Researcher: How does a small helical binder cover a site that mixes greasy side chains with charged ones and exposed loop backbone? Burying the greasy parts pays, but any polar group cut off from water needs a new partner. The target is a response regulator from Brevundimonas sp.

Target sequence: MTTPNPPDVNPVLDGKVVLLIEDDAVMLRALGHAFQQAGCRVVGARDGDEGLNRFAERSPDLVVTDILMPNREGVETILAIKARAPEVKILAISGGGRLGAEEVLSLAGRLGADAVLPKPFRSAQIIAVACRLLQPGGQTAEG

Starting binder: MSSRLRERVAAGRRRLAAAPSAIVRRNGGRVSRSVRRFLRSTRRTMARLAEEDPEFAAEVLDRL

Predicted starting complex, target first:
């Protein structure tokens, strides 16, 4: 069955497995849709513990995690994943407009996240970052 | 654990412990509740990691 013209299947992302860890159900759905439109298989989790369980079931190519979640936040998840599978790429996101959010996002990058992206962002922005992380030879983003 | 590894971990943990005050100062004396929670959780996580896997802890903390 052919889909009617998905807007932008991305050749780098097509077939990649993305684990999304985000406690906001609306945001989780929106991120899932964006990555699915790019051709990814998406696994969702509402907190770090669920995220680690999903990770253990199937190692993803990319983990996207919100680091300012109210119950569990992303540094513990980031470090647990990097200890087990240092090759898995991690994109840390956090809400902009919160006092200190930029500094802690930078700290998350130094502690193990391969890229950071502050909210709010457009779908095209997070897809571009993911593509940069997952293309051959891509390591860490300089921005 | 070697004394050099122990020193690396201790130095890194001191740098991390200083981060909350530095971040508060850069933001005019206040940070959000979620940011405070993040910083507290990060310190707790690194303390645990320093005990359980000090070589990995040192590797992470050296980047601070």

Modeller: All structures and outcomes here come from computation, not from measurement. Substitutions are always in the binder, and each design is compared with the best so far, the working design.

Researcher: What comes of V to S at position 35, T to Y at position 42 and R to I at position 63?

Modeller: Predicted affinity decreases sharply. V35 originally meets target G100 and V104, T42 meets V75, and R63 hydrogen-bonds to the backbone of target R110. The variant cannot be placed reliably, so the cause is unresolved.

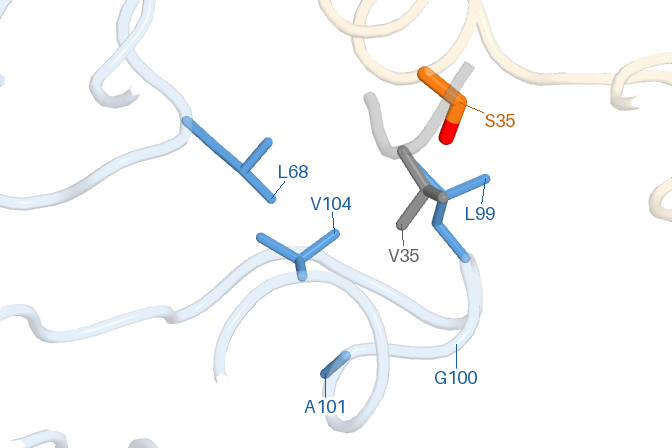
V to S at position 35, with the old side chain gray, the new one orange, and target residues including G100 and V104 blue. Throughout, dashed lines are the polar contacts of just the one model drawn; the text goes by what most predictions agree on, which may be fewer bonds.

Researcher: And I to V at position 23, S to K at position 34 and R to A at position 37?

Modeller: This is expected to be a much weaker binder. V23 still reaches target E103, but K34 only grazes L68, and alanine gives up arginine's hydrogen bond to the target's P70 backbone. Binder L39 also leaves V104. These losses may add up.

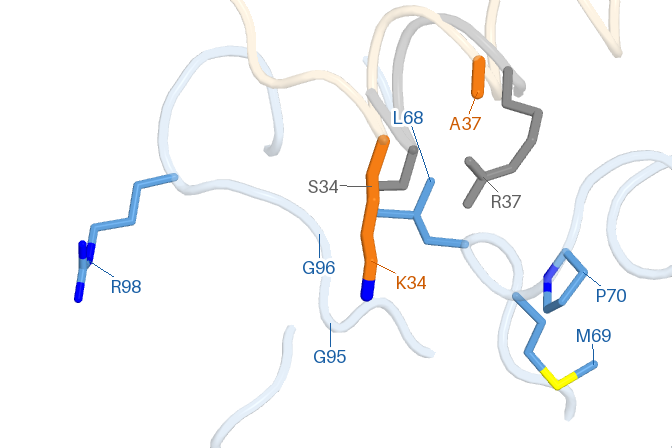
S to K at position 34 and R to A at position 37, with target L68, P70 and G95.

Researcher: What about I to K at position 23, T to H at position 45 and L to M at position 64?

Modeller: The calculation strongly disfavors them. The original residues rest against target E103, E76 and L111 respectively, and there is no dependable new arrangement to show which change matters.

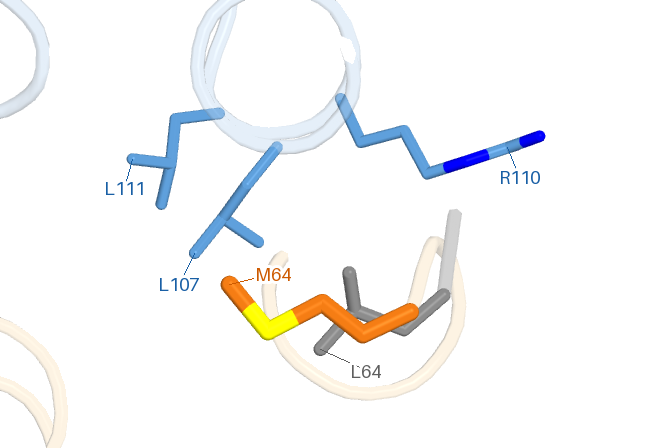
L to M at position 64, with target L107, R110 and L111.

Researcher: R to I at position 48, alone?

Modeller: It is predicted to destabilize the complex severely. Isoleucine cannot keep arginine's salt bridge to target E76, but without a trustworthy model of the variant, the missing bridge cannot be separated from the effect of isoleucine itself.

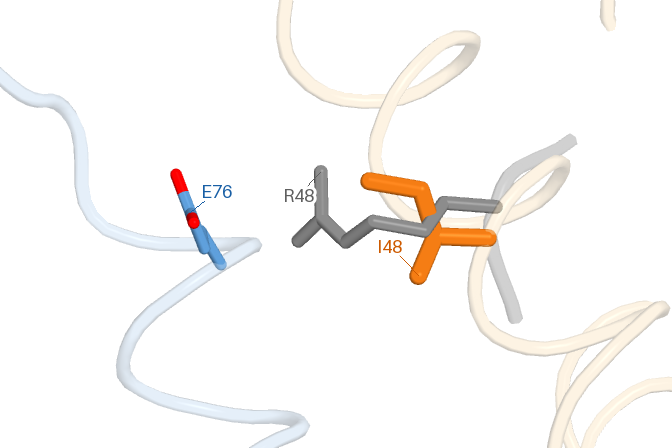
R to I at position 48, overlaid on the earlier pose, with target E76.

Researcher: How about N to H at position 27, F to W at position 38 and V to T at position 60?

Modeller: Predicted affinity increases, and this becomes the working design. W38 keeps phenylalanine's contacts with target I67, L68, V75 and V104, adds G74, L107 and A108, and hydrogen-bonds to the backbone at I67 and G74. A larger ring with an NH plausibly suits a greasy pocket lined with backbone. H27 retains the hydrogen bond to target E103 and lies against L99, while T60 keeps L111 but loses L79. No single substitution can take the credit here.

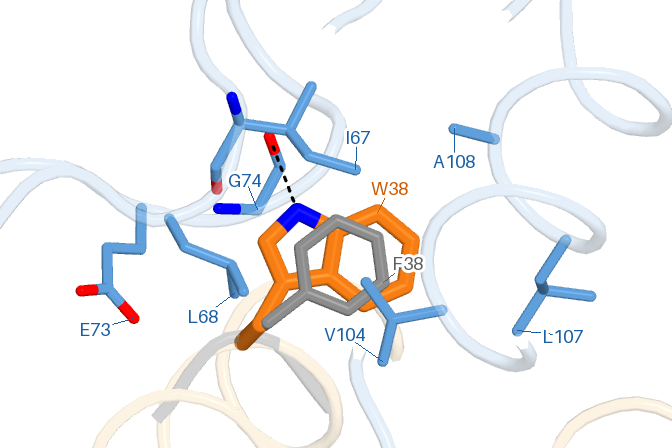
F to W at position 38, with target I67, L68, G74, V104, L107 and A108.

Researcher: What does L to D at position 64 do?

Modeller: The modelled interaction gets much weaker. Leucine covers target R110 and L111, whereas aspartate makes no lasting contact, probably because a short, charged side chain prefers water. A new contact between binder A19 and target L107 does not compensate.

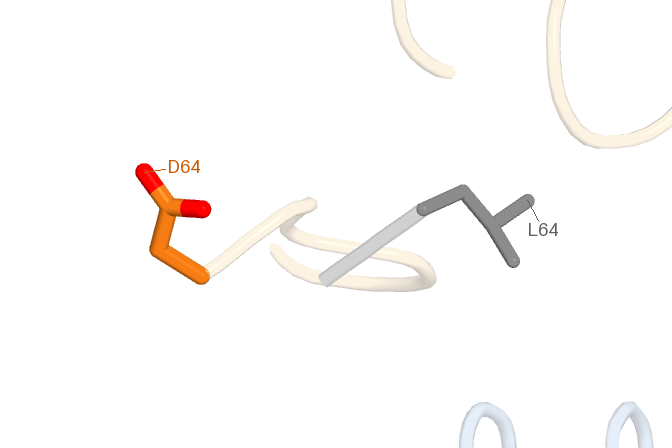
L to D at position 64, with the old binder overlaid on the new pose and no target residue near enough to draw.

Researcher: Take R to N at position 30, V to N at position 35 and L to I at position 49.

Modeller: Predicted affinity decreases greatly. Positions 30 and 49 keep similar contacts. N35 gains a hydrogen bond to the target's L99 backbone, but binder S32 loses its own, and H27 loses L99 too. Asparagine may disturb that backbone pairing, although it is not tested alone.

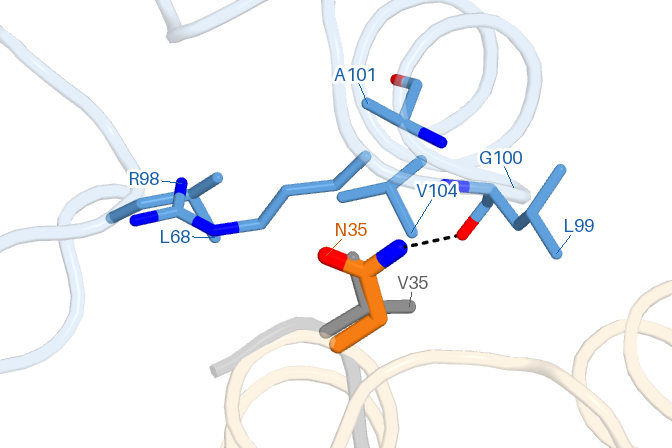
V to N at position 35, with target L99, G100 and V104.

Researcher: And L to Y at position 16, I to L at position 23 and M to E at position 46?

Modeller: That design is heavily disfavored by the calculation. Beforehand, I23 sits against target E103, while L16 and M46 just brush L107 and L79. The variant's placement is uncertain, so contacts cannot explain the result.

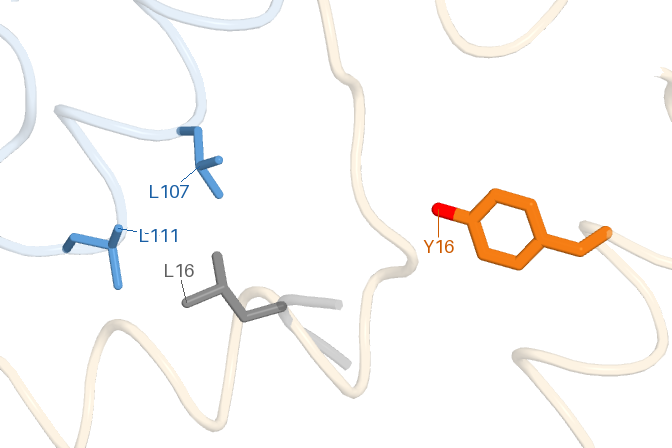
L to Y at position 16, overlaid on the earlier pose, with target L107 and L111.

Researcher: What of M to P at position 1, R to G at position 48 and R to N at position 63?

Modeller: This is expected to be a stronger binder, and all three carry forward. Position 1 has no stable target contact either way. N63 still lies against target R110 and bonds to its backbone, though the bond to G109 goes. G48 loses the salt bridge to target E76, so that bridge appears dispensable here. The contacts do not explain the gain.

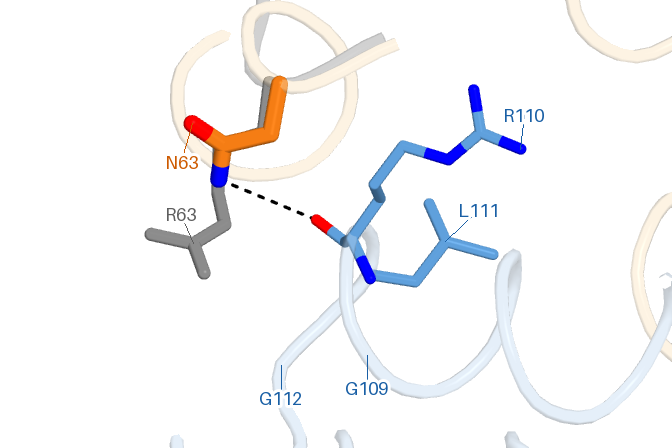
R to N at position 63, with target G109, R110 and L111.

Researcher: What happens with H to N at position 27, restoring the starting residue?

Modeller: The modelled interaction gets far weaker. Histidine contacts target L99 and E103 and hydrogen-bonds to the latter, while the variant has no reliable placement. Asparagine bonds to E103 in the starting design, so the preference for histidine may depend on the other substitutions now present.

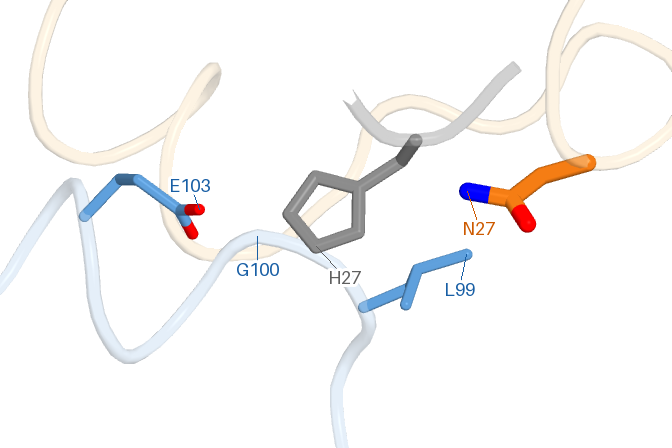
H to N at position 27, overlaid on the earlier pose, with target L99, G100 and E103.

Researcher: Consider R to K at position 26, R to Q at position 30 and N to I at position 63.

Modeller: Together they are predicted to destabilize the complex greatly. K26 preserves a salt bridge to target E103, and position 30 still skims L99. I63 loses the hydrogen bond to the target's R110 backbone, and binder F56 leaves K82. The missing bond may contribute, since isoleucine's side chain cannot make one.

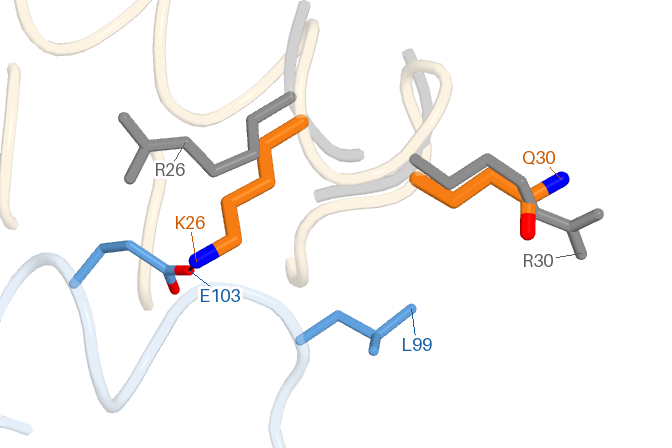
R to K at position 26 and R to Q at position 30, with target L99 and E103.

Researcher: And R to S at position 26 by itself?

Modeller: Predicted affinity decreases steeply. Arginine lies along target E103 and pairs with its charge. Serine is short and neutral, a likely reason, though the new complex is too uncertain to inspect.

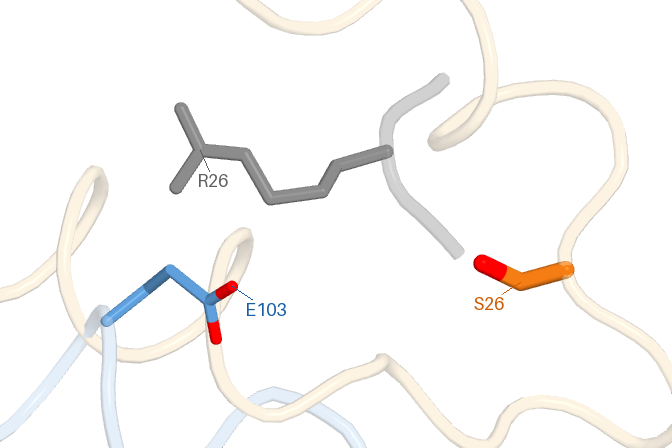
R to S at position 26, overlaid on the earlier pose, with target E103.

Researcher: R to K at position 37?

Modeller: Predicted affinity is essentially unchanged, so the working design stays. Both residues are positive, and both make only glancing contact with target P70.

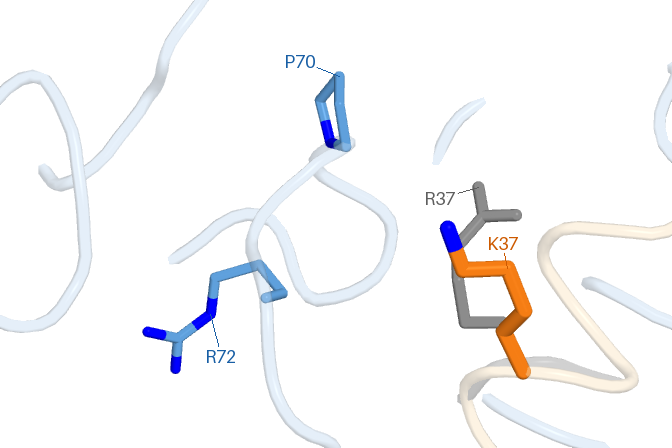
R to K at position 37, with target P70 and R72.

Researcher: What about P to S at position 20?

Modeller: It is favored by the calculation and joins the working design. Neither residue holds a target contact, although binder W38 now also touches target E73. Replacing proline may let the first helix settle differently, but that is an inference.

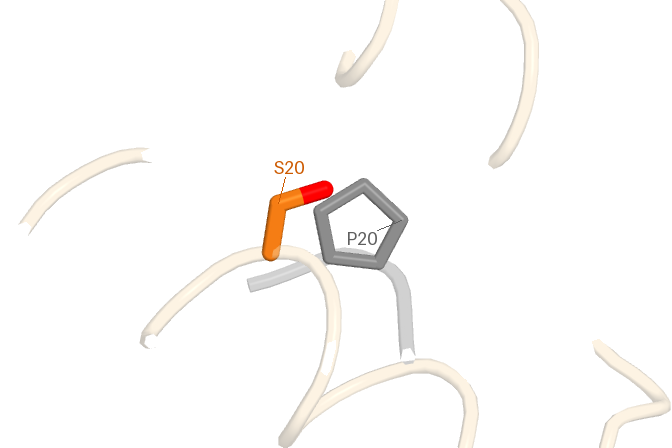
P to S at position 20, with no target residue near enough to draw.

Researcher: How do R to P at position 33, S to E at position 34 and E to R at position 51 fare?

Modeller: The modelled interaction stays about as strong, and they are not kept. E34 replaces serine's hydrogen bond to target R98 with a salt bridge, while binder W38 loses E73, and these changes may offset each other. Positions 33 and 51 have no persistent target contact before or after.

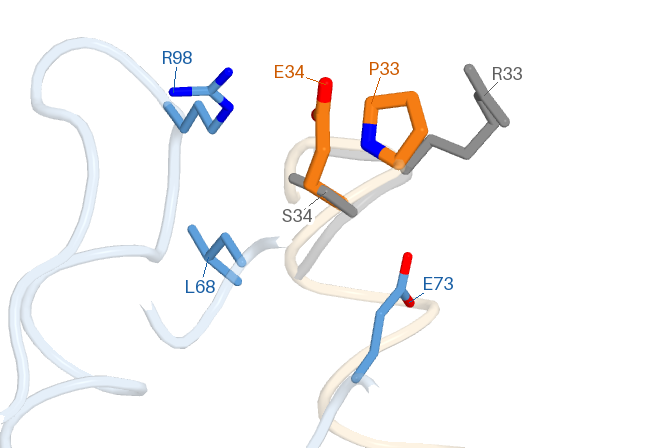
S to E at position 34 and R to P at position 33, with target L68, E73 and R98.

Researcher: And T to I at position 42?

Modeller: This is expected to be a weaker binder. Isoleucine keeps target V75 and reaches L111, but sacrifices threonine's hydrogen bond to the V75 backbone. Binder W38 also loses E73 and G74. The added greasy contact apparently does not make up for a small hydroxyl-bearing residue beside this loop.

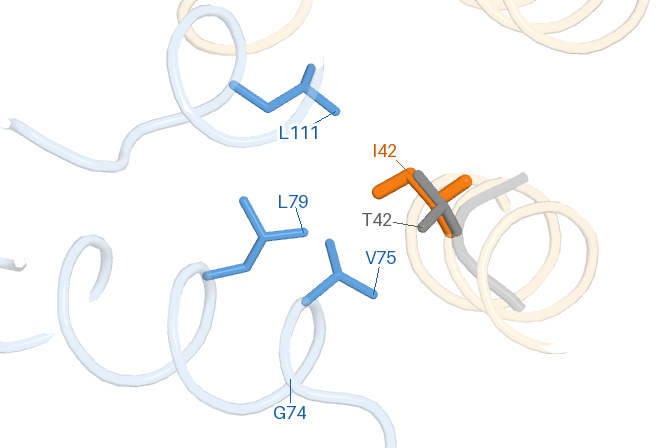
T to I at position 42, with target G74, V75, L79 and L111.

Researcher: What about H to N at position 27, R to K at position 37 and T to Y at position 42?

Modeller: Predicted affinity decreases by a wide margin. N27 loses the hydrogen bond to target E103, and K37 loses the salt bridge that arginine makes with target E73 in the working design. Y42, like isoleucine, drops the V75 backbone bond, and binder W38 again leaves G74. Any of these could contribute.

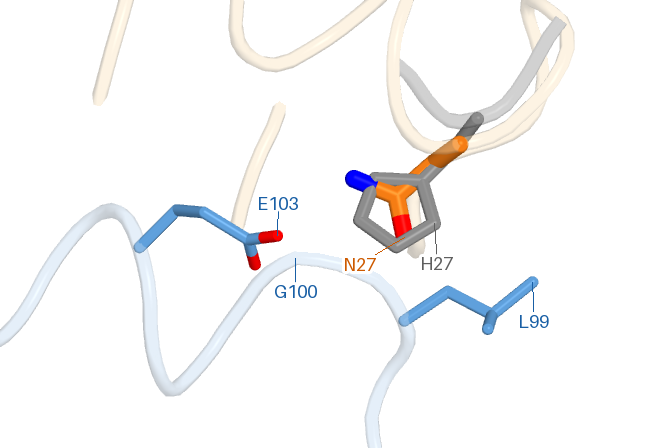
H to N at position 27, with target L99, G100 and E103.

Researcher: Which design is best overall?

Modeller: The working design that gains S20, which also carries P1, H27, W38, G48, T60 and N63. It is expected to be a much stronger binder than the start, and its interface is predicted with confidence.

Final binder: PSSRLRERVAAGRRRLAAASSAIVRRHGGRVSRSVRRWLRSTRRTMAGLAEEDPEFAAETLDNL

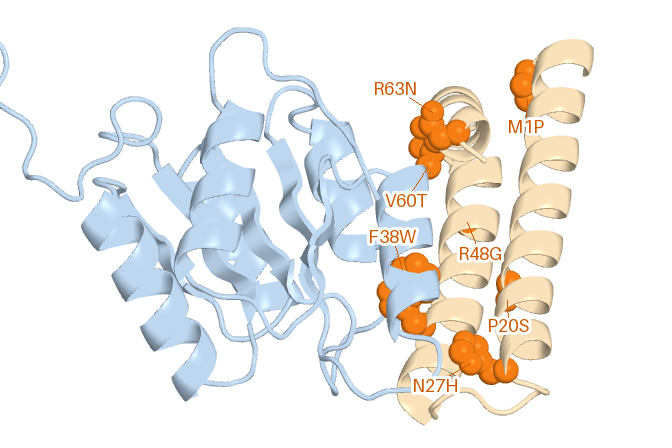
The whole final complex, with the target pale blue, the binder pale orange, and side chains that differ from the start as orange spheres.

Researcher: What does this target want from a binder?

Modeller: At the centre, the predictions favor tryptophan at binder position 38, filling the pocket around target I67, V75 and V104 while bonding to backbone, though its contribution is never isolated. Nearby, they favor a small hydrogen-bonding threonine at 42 and a nonpolar valine at 35, with binder S32 paired to the target's L99 backbone.

Around target E103, they favor a long, positive arginine at 26 and a histidine ring at 27. On the other flank, binder F56, T60 and L64 cover the patch around target L79 and L111, while a polar side chain at 63 bonds to the R110 backbone. Away from direct contact, serine is preferred to proline at 20.

The predictions argue against aspartate at 64, serine at 26, a return to asparagine at 27, bulkier residues at 42 and isoleucine at 48. They do not reward every salt bridge: the best design does without one to target E76, and the design adding one to target R98 shows no clear gain.